User: What is the target, and where does the binder sit?

Reply: The target is a GIY-YIG domain-containing protein from Hyphomonas, possibly just one domain of it. The site spans an arginine-rich helix and nearby loops bearing proline, lysine, histidine and tryptophan. All structures and outcomes here are computed predictions, untested by experiment.

User: Here is the target: MKGTTAFEAARGILDAAALEGHWVIPGALGGLEGKKGAYVLLVLLDKALPVGAGRQKTGHLSPGMYAYAGSAYGPGGLAARIRRHFRADKKVHWHIDRLTLEASGLAAFIVEHGDECQLARTLLETGCAEVALEGFGSTDCLTCSSHLMTIA

And the starting minibinder: QSYYYEIEVFLDSPPSLEEIEEFAKEYGGKNEKKVLKLLKKADKILKKIEKRKNGGFMTKREENSYYSILEKIDKLIKQ

In silico complex, binder last:
């Protein structure tokens, strides 16, 4: 009930943004093989998650729905990247892994040939998403302050 | 027929040197020596990253290197 309602709301927000793509969930990853592009990863947190980046860490991510804009143009493409995000047992390679390891629910909106920074900007322009943690996942993007957002 | 996902899971364990050697012997076939070399290289990348402070997140360069190695191993195993 709780997770389903939160995912339905977030899905509605992305669908209303008129983005061309398709949804995948754990256990239903069809349509990814051989494809490259960008994605919006939905991460539901049922508990607060401590965050830290040296001396700037002083808080936590509140429970709620998060959207992370990412891309998979490198080796393995979308299939490998999304399967890894949905895996519950993995070593931390990226900051987002700390969220997905603690997630109570996951889904991804796939945009073949999409642009990670454009997806982040599009989500923010909906008025239903806001930056969750400055500098998260945007190290190679000079125009975006963060690719991790809360989405309501 | 892709083993890319299984290779990533194996390296995330992490494996001992003996386990790396066994993997290359069992799955590498004619490419055993190449697979062994690549597995050791990937393992070294992960160990270097792990030793850094604050969780040791991959740089973009390390990400490209590590996952390119996994793709190469996958191709060699499928031959």
């Amino acid at each position: 009930m709780k997770g389903t309602t939160a995912f339905e709301a977030a899905r509605g927000i992305l669908d209303a943004a008129a983005l061309e793509g398709h949804w995948v969930i754990p256990g239903a990853l069809g349509g990814l093989e051989g494809k490259k592009g960008a994605y919006v990863l939905l991460v539901l947190l049922d508990k607060a998650l401590p965050v830290g980046a040296g001396r700037q860490k002083t808080g936590h991510l509140s429970p709620g729905m998060y959207a992370y804009a990412g891309s998979a143009y490198g080796p393995g493409g979308l299939a490998a990247r999304i399967r890894r995000h949905f895996r519950a047992d993995k070593k931390v390679h990226w900051h987002i892994d700390r969220l997905t390891l603690e997630a109570s629910g996951l889904a991804a909106f796939i945009v073949e040939h999409g642009d990670e920074c454009q997806l982040a900007r599009t989500l923010l322009e909906t008025g239903c998403a806001e930056v969750a943690l400055e500098g998260f996942g945007s190290t190679d993007c000079l125009t975006c302050s963060s690719h991790l957002m809360t989405i309501a | 027929q892709s083993y890319y996902y299984e290779i990533e899971v194996f390296l995330d364990s992490p494996p001992s040197l003996e386990e790396i050697e066994e993997f290359a012997k069992e799955y590498g076939g004619k490419n055993e020596k190449k697979v062994l070399k690549l597995l050791k290289k990937a393992d070294k990348i992960l160990k270097k990253i792990e030793k850094r402070k604050n969780g040791g997140f991959m740089t973009k360069r390390e990400e490209n290197s590590y996952y390119s190695i996994l793709e190469k191993i996958d191709k060699l195993i499928k031959q």

True or false: L46F+Y67E would boost the binder's predicted affinity.

Reply: False; predicted affinity drops sharply. In the starting design, binder Leu46 rests against target His93, while binder Tyr67 hydrogen-bonds to that histidine and lies against target Pro75 and Trp94. The variant has no reliable pose. Glutamate may be a poor partner for those rings, but the two mutations cannot be judged separately.

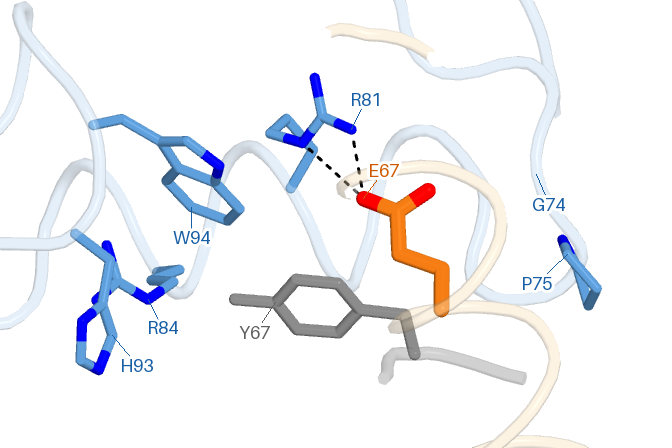
Y67E is shown near target Pro75, His93 and Trp94, with the old side chain gray, the new one orange and target residues blue. Each close-up shows one of several predicted models, with close polar atoms joined by dashes; some don't hold up in repeat predictions, and the text doesn't count them.

User: Should F57L+K60Y+E71S be considered a gain-of-binding variant?

Reply: No, it is predicted to lose binding. Beforehand, binder Phe57 nestles among target Val92, Trp94, His95 and Arg98, binder Lys60 grazes target Asp140, and binder Glu71 meets target Pro75. Leucine may fill the phenylalanine's space less well, though the variant cannot be placed with confidence.

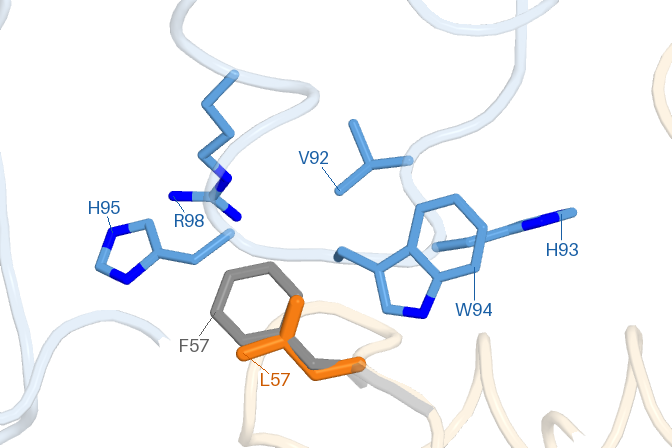
F57L is overlaid on the earlier pose, beside target Val92, Trp94, His95 and Arg98.

User: Tighter or looser binding after Y5Q+F57Q+E71Y?

Reply: Looser, by prediction. The binder gives up the Tyr5 ring against target Arg83 and Arg87 and the Phe57 ring by target Trp94, while its Glu71, next to target Pro75, becomes bulkier. Lost aromatic packing is a plausible cause, but the new contacts are uncertain.

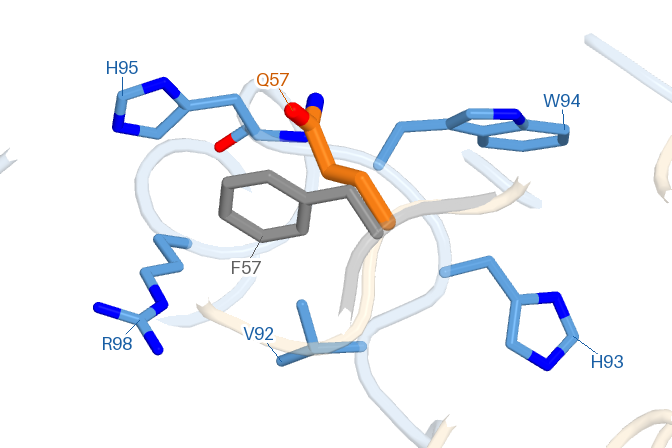
F57Q is overlaid on the earlier pose, near target Trp94, His95 and Arg98.

User: Is binding enhanced by L46N+E63F+E71F?

Reply: No, modelled binding is greatly diminished, and no dependable pose emerges. Binder Glu63 normally forms a salt bridge with target Arg81 and a hydrogen bond to target Trp94, and a phenylalanine side chain can do neither. The other mutations alter contacts with target His93 and Pro75, so they may share the blame.

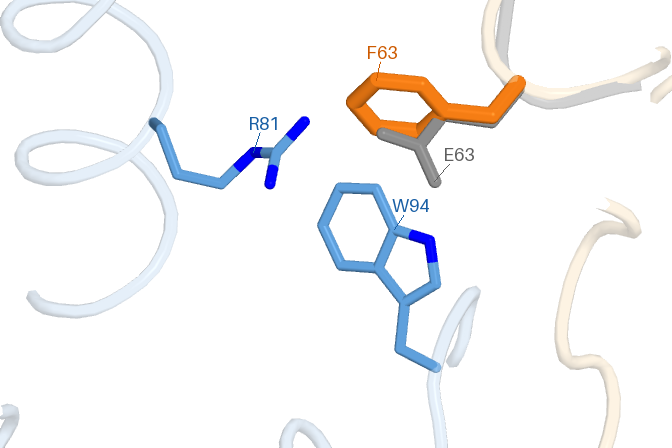
E63F is overlaid on the earlier pose, with target Arg81 and Trp94.

User: For binding, is E8Y+F57H+Y66S an upgrade or a downgrade?

Reply: A large predicted downgrade. It removes the charge that pairs binder Glu8 with target Arg84 and Arg87, takes the binder's Tyr66 ring away from target His93, and makes binder position 57 more polar. Any of these could matter, and where the variant would sit is unclear.

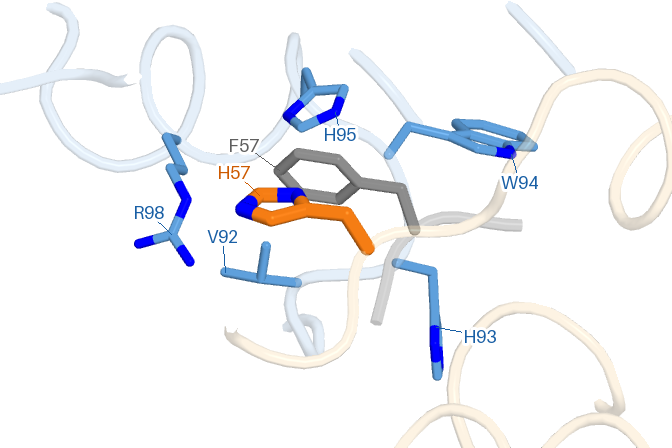
F57H is shown with target Val92, Trp94, His95 and Arg98.

User: Can you tell me whether E50R+N54V+M58E improves or worsens binding?

Reply: It worsens predicted binding severely, leaving no trustworthy pose. Binder Glu50 starts out paired with target Lys91, so arginine could turn attraction into repulsion. Binder Met58 lies against target His93, their backbones hydrogen-bonded, while binder Asn54 only brushes target Gly54. The starting design remains the current lead.

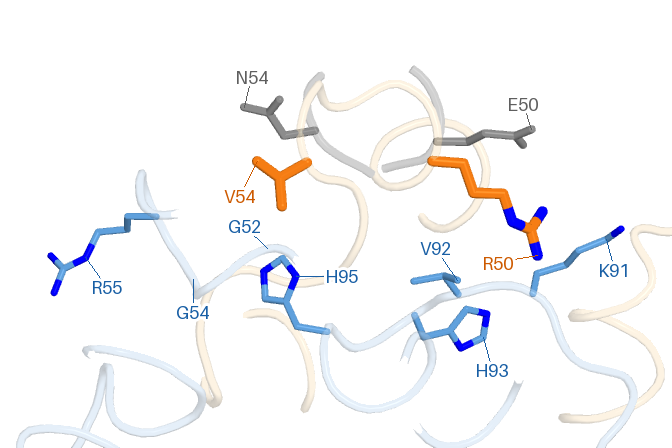
N54V and E50R are shown with target Gly54, Lys91 and His93.

User: True or false: Y5D would boost affinity.

Reply: True, predicted affinity goes up. Where binder Tyr5 simply leans on target Arg83 and Arg87, aspartate forms salt bridges with both. Matching this positive patch with a negative charge apparently outweighs losing the bridge between binder Asp12 and target Arg87. This variant becomes the current lead.

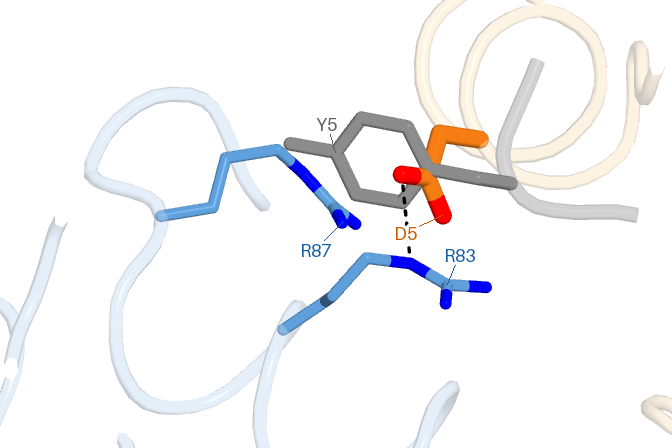
Y5D is shown with target Arg83 and Arg87.

User: Does Y4M+I20M count as a gain-of-binding variant?

Reply: Yes, it gains predicted binding, and both mutations carry forward. Binder Tyr4 rests on target Ala80, whereas methionine only skims that residue and target Gly76. Binder position 20 makes no lasting contact either way.

Elsewhere, binder Asp12 regains its bridge to target Arg87 and shifts its packing from target Lys91 to Lys90, and binder Ile49 meets target His93. The bridges from binder Asp5 to target Arg83 and from binder Glu50 to target Lys91 disappear. These mixed changes offer no clear explanation.

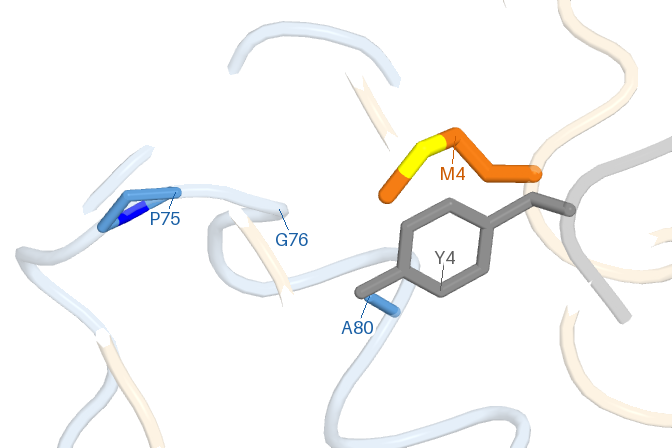
Y4M is shown with target Pro75, Gly76 and Ala80.

User: Tighter or looser after D5P+L46R+E50M?

Reply: Much looser, the prediction says, with no settled pose. The binder loses the Asp5 charge paired with target Arg87, as well as Leu46 and the hydrogen-bonding Glu50 beside target His93. Proline may also disturb the binder's first helix, and arginine adds positive charge near an already positive surface.

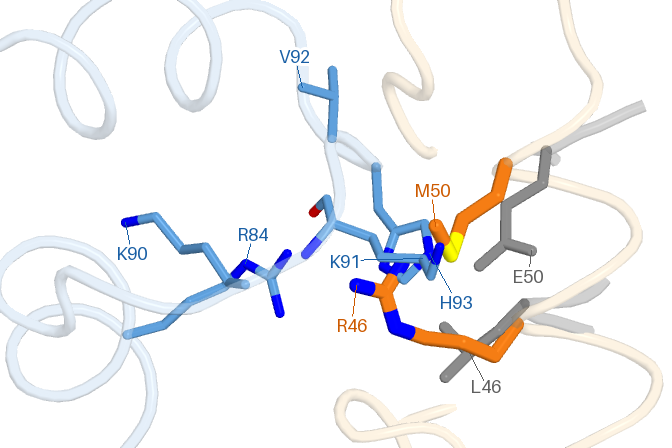
E50M and L46R are overlaid on the earlier pose, near target Lys90, Lys91 and His93.

User: Is binding enhanced by E71R?

Reply: No, predicted binding is strongly diminished. In the current lead, binder Glu71 touches target Pro75 and hydrogen-bonds to the backbone of target Gly76. Arginine's side chain donates hydrogen bonds rather than accepting them, so it probably cannot keep that link, and its charge may be unwelcome. Its own contacts cannot be assigned reliably.

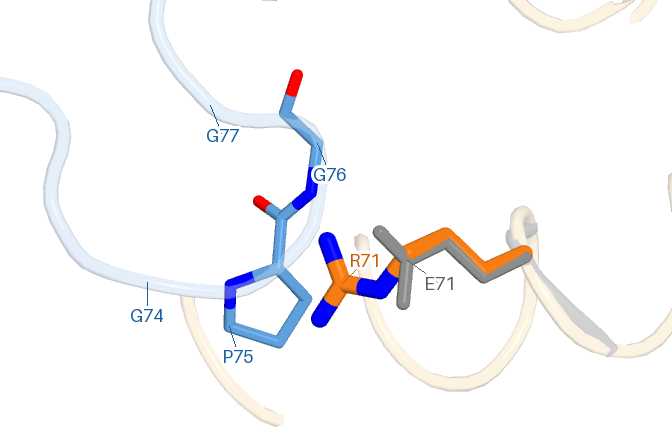
E71R is overlaid on the earlier pose, beside target Pro75 and Gly76.

User: Is L46Q+F57D+E71V an upgrade or a downgrade?

Reply: A steep downgrade in computed binding. Binder Asp57 still touches target Trp94 and His95, even hydrogen-bonding to the latter's backbone, but lacks phenylalanine's contacts with target Val92, His93 and Arg98. Binder Gln46 gains a hydrogen bond to target His93 as binder Asp12 and Glu50 lose theirs. Binder Val71 keeps target Pro75 but drops the bond to Gly76. The new polar contacts seem not to repay these losses.

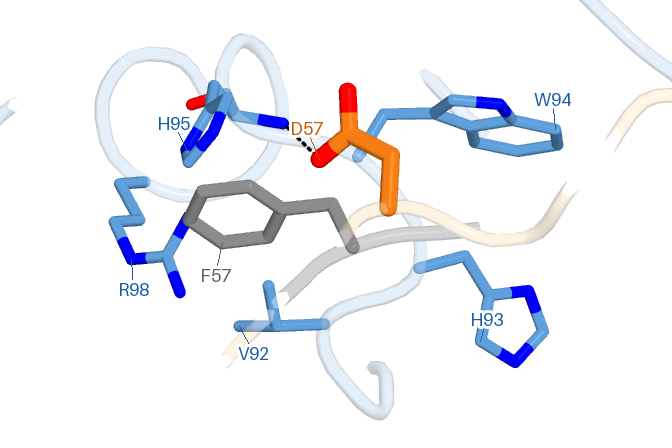
F57D is shown with target Val92, His93, Trp94, His95 and Arg98.

User: Does S68A improve or worsen binding?

Reply: It improves predicted binding and joins the current lead. Both serine and alanine at binder position 68 sit against target Pro75, so the contacts alone do not explain it. Alanine may suit the nonpolar proline ring better, and it generally favors helices such as the one it occupies here.

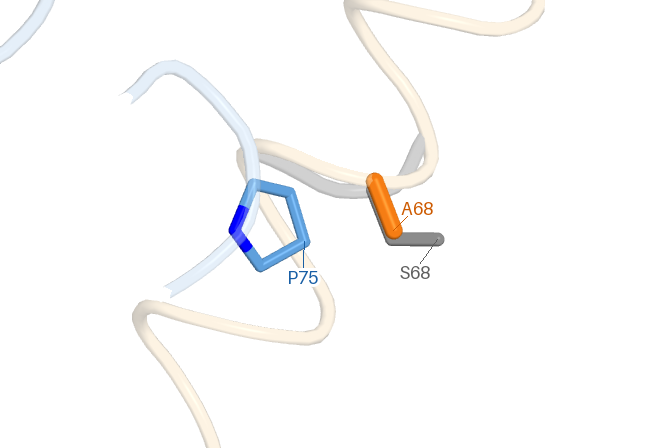
S68A is shown with target Pro75.

User: True or false: M58F+E63Q+N64D would raise affinity.

Reply: False; expected affinity falls a long way. Binder Phe58 preserves methionine's contacts with target His93 and Trp94, and binder position 64 stays against target Pro75. Binder Gln63 keeps the hydrogen bond to target Trp94 but loses the salt bridge and packing with target Arg81. That loss is the likeliest cause, although it is not isolated, and binder Glu50 also switches from target His93 to Lys91.

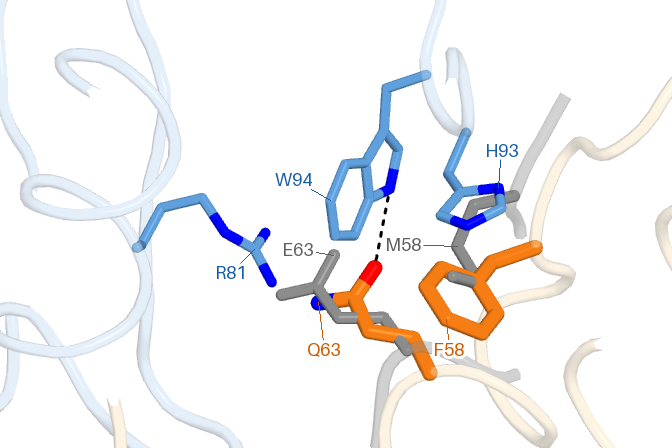
M58F and E63Q are shown with target Arg81, His93 and Trp94.

User: Should F57T+K60Y+Y66F be considered a gain-of-binding variant?

Reply: No, it loses much of its predicted binding. Before, binder Phe57 covers the patch around target Trp94, binder Lys60 hydrogen-bonds to the backbone of target Ser71, and binder Tyr66 grazes target Trp94. Afterward the binder sits differently, and none of the new residues holds a contact. Losing the ring at position 57 may remove an anchor.

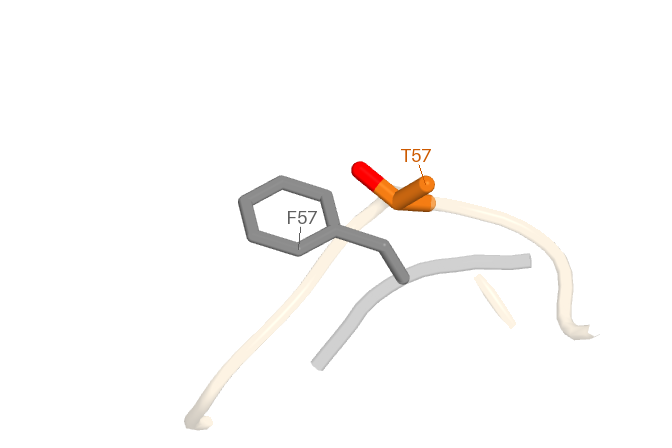
F57T is shown with the old binder laid onto the new pose and no target residue near enough to draw.

User: Tighter or looser after F57Y+A68Y?

Reply: Far looser in the prediction. Binder Tyr57 retains most of phenylalanine's packing but meets target Arg98 through a hydrogen bond instead, and binder Tyr68 still touches target Pro75. Target His93, however, loses its contact with binder Ile49 and its hydrogen bond to binder Glu50. Extra bulk at either position may nudge the interface out of place.

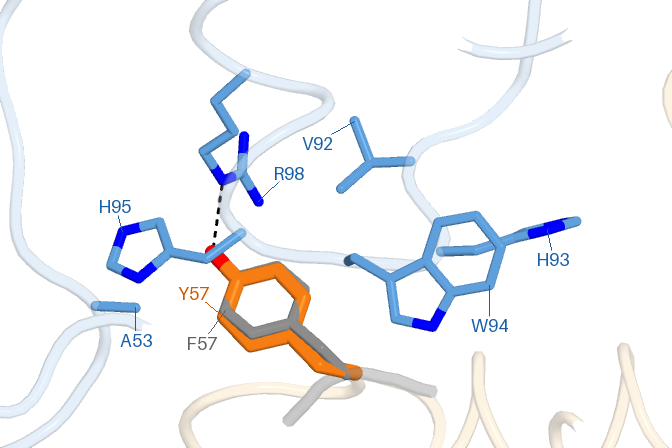
F57Y is shown with target Val92, Trp94, His95 and Arg98.

User: Is binding enhanced by P14G+E26K+K72E?

Reply: Yes, predicted binding is enhanced, making this the current lead. Binder Pro14 rests on target Lys91, which glycine hardly reaches, and binder Phe57 stops touching target His93. Binder positions 26 and 72 have no persistent target contact before or after. The contacts do not account for the gain, and no single mutation can take credit.

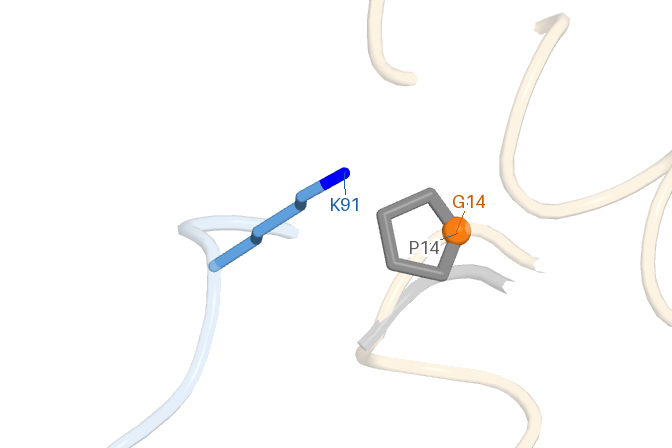
P14G is shown with target Lys91.

User: Is F57H alone an upgrade or a downgrade?

Reply: A major predicted downgrade. Binder His57 keeps target Trp94 and His95, but loses Val92 and trades packing on Arg98 for a hydrogen bond. Binder Tyr66 and Tyr67 also lose contact with target Trp94 and Arg81, respectively. This patch appears to prefer phenylalanine's larger, nonpolar ring.

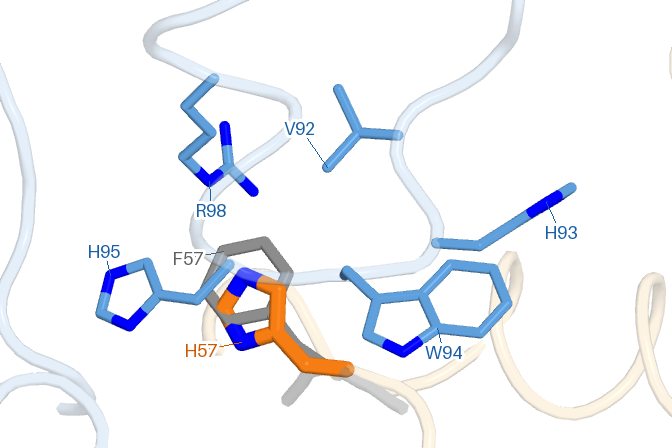
F57H is shown beside target Val92, Trp94, His95 and Arg98.

User: Which design comes out best overall?

Reply: The one carrying Y4M+Y5D+P14G+I20M+E26K+S68A+K72E, which is predicted to bind far better than the start, with a confidently modelled interface.

Its sequence is: QSYMDEIEVFLDSGPSLEEMEEFAKKYGGKNEKKVLKLLKKADKILKKIEKRKNGGFMTKREENSYYAILEEIDKLIKQ

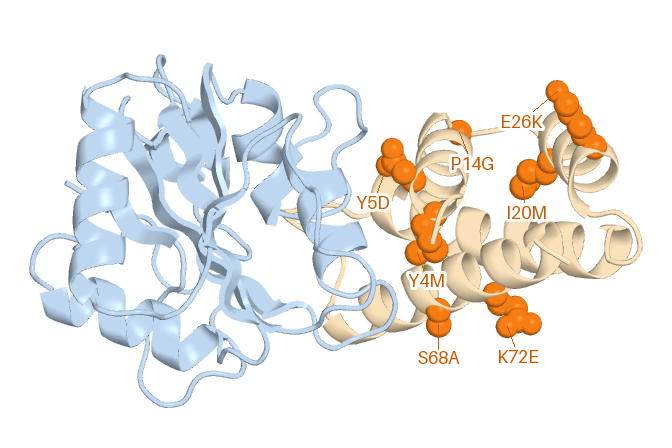
The whole final complex is shown with the target pale blue, the binder pale orange and side chains that differ from the start as orange spheres.

User: What does this target want from a binder?

Reply: The predictions favor acidic side chains facing the target's arginines: binder Asp5, Glu8 and Asp12 opposite target Arg83, Arg84 and Arg87, and binder Glu63 opposite target Arg81. They also favor phenylalanine at binder position 57, against target Val92, Trp94, His95 and Arg98. Every variant replacing it fares worse, though only histidine is tried alone.

Around target His93, the favored binder supplies nonpolar Leu46, Ile49 and Met58, with hydrogen bonds from Asp12, Glu50 and the Met58 backbone. Around target Pro75, it offers aromatic Tyr67, small Ala68 and Glu71, which reaches the backbone of target Gly76.

The predictions argue most directly against histidine at binder position 57 and arginine at 71. Combined mutations suggest, less certainly, avoiding loss of the acids at 8 and 63, positive charge at 46 or 50, loss of the ring at 67, and bulk at 68.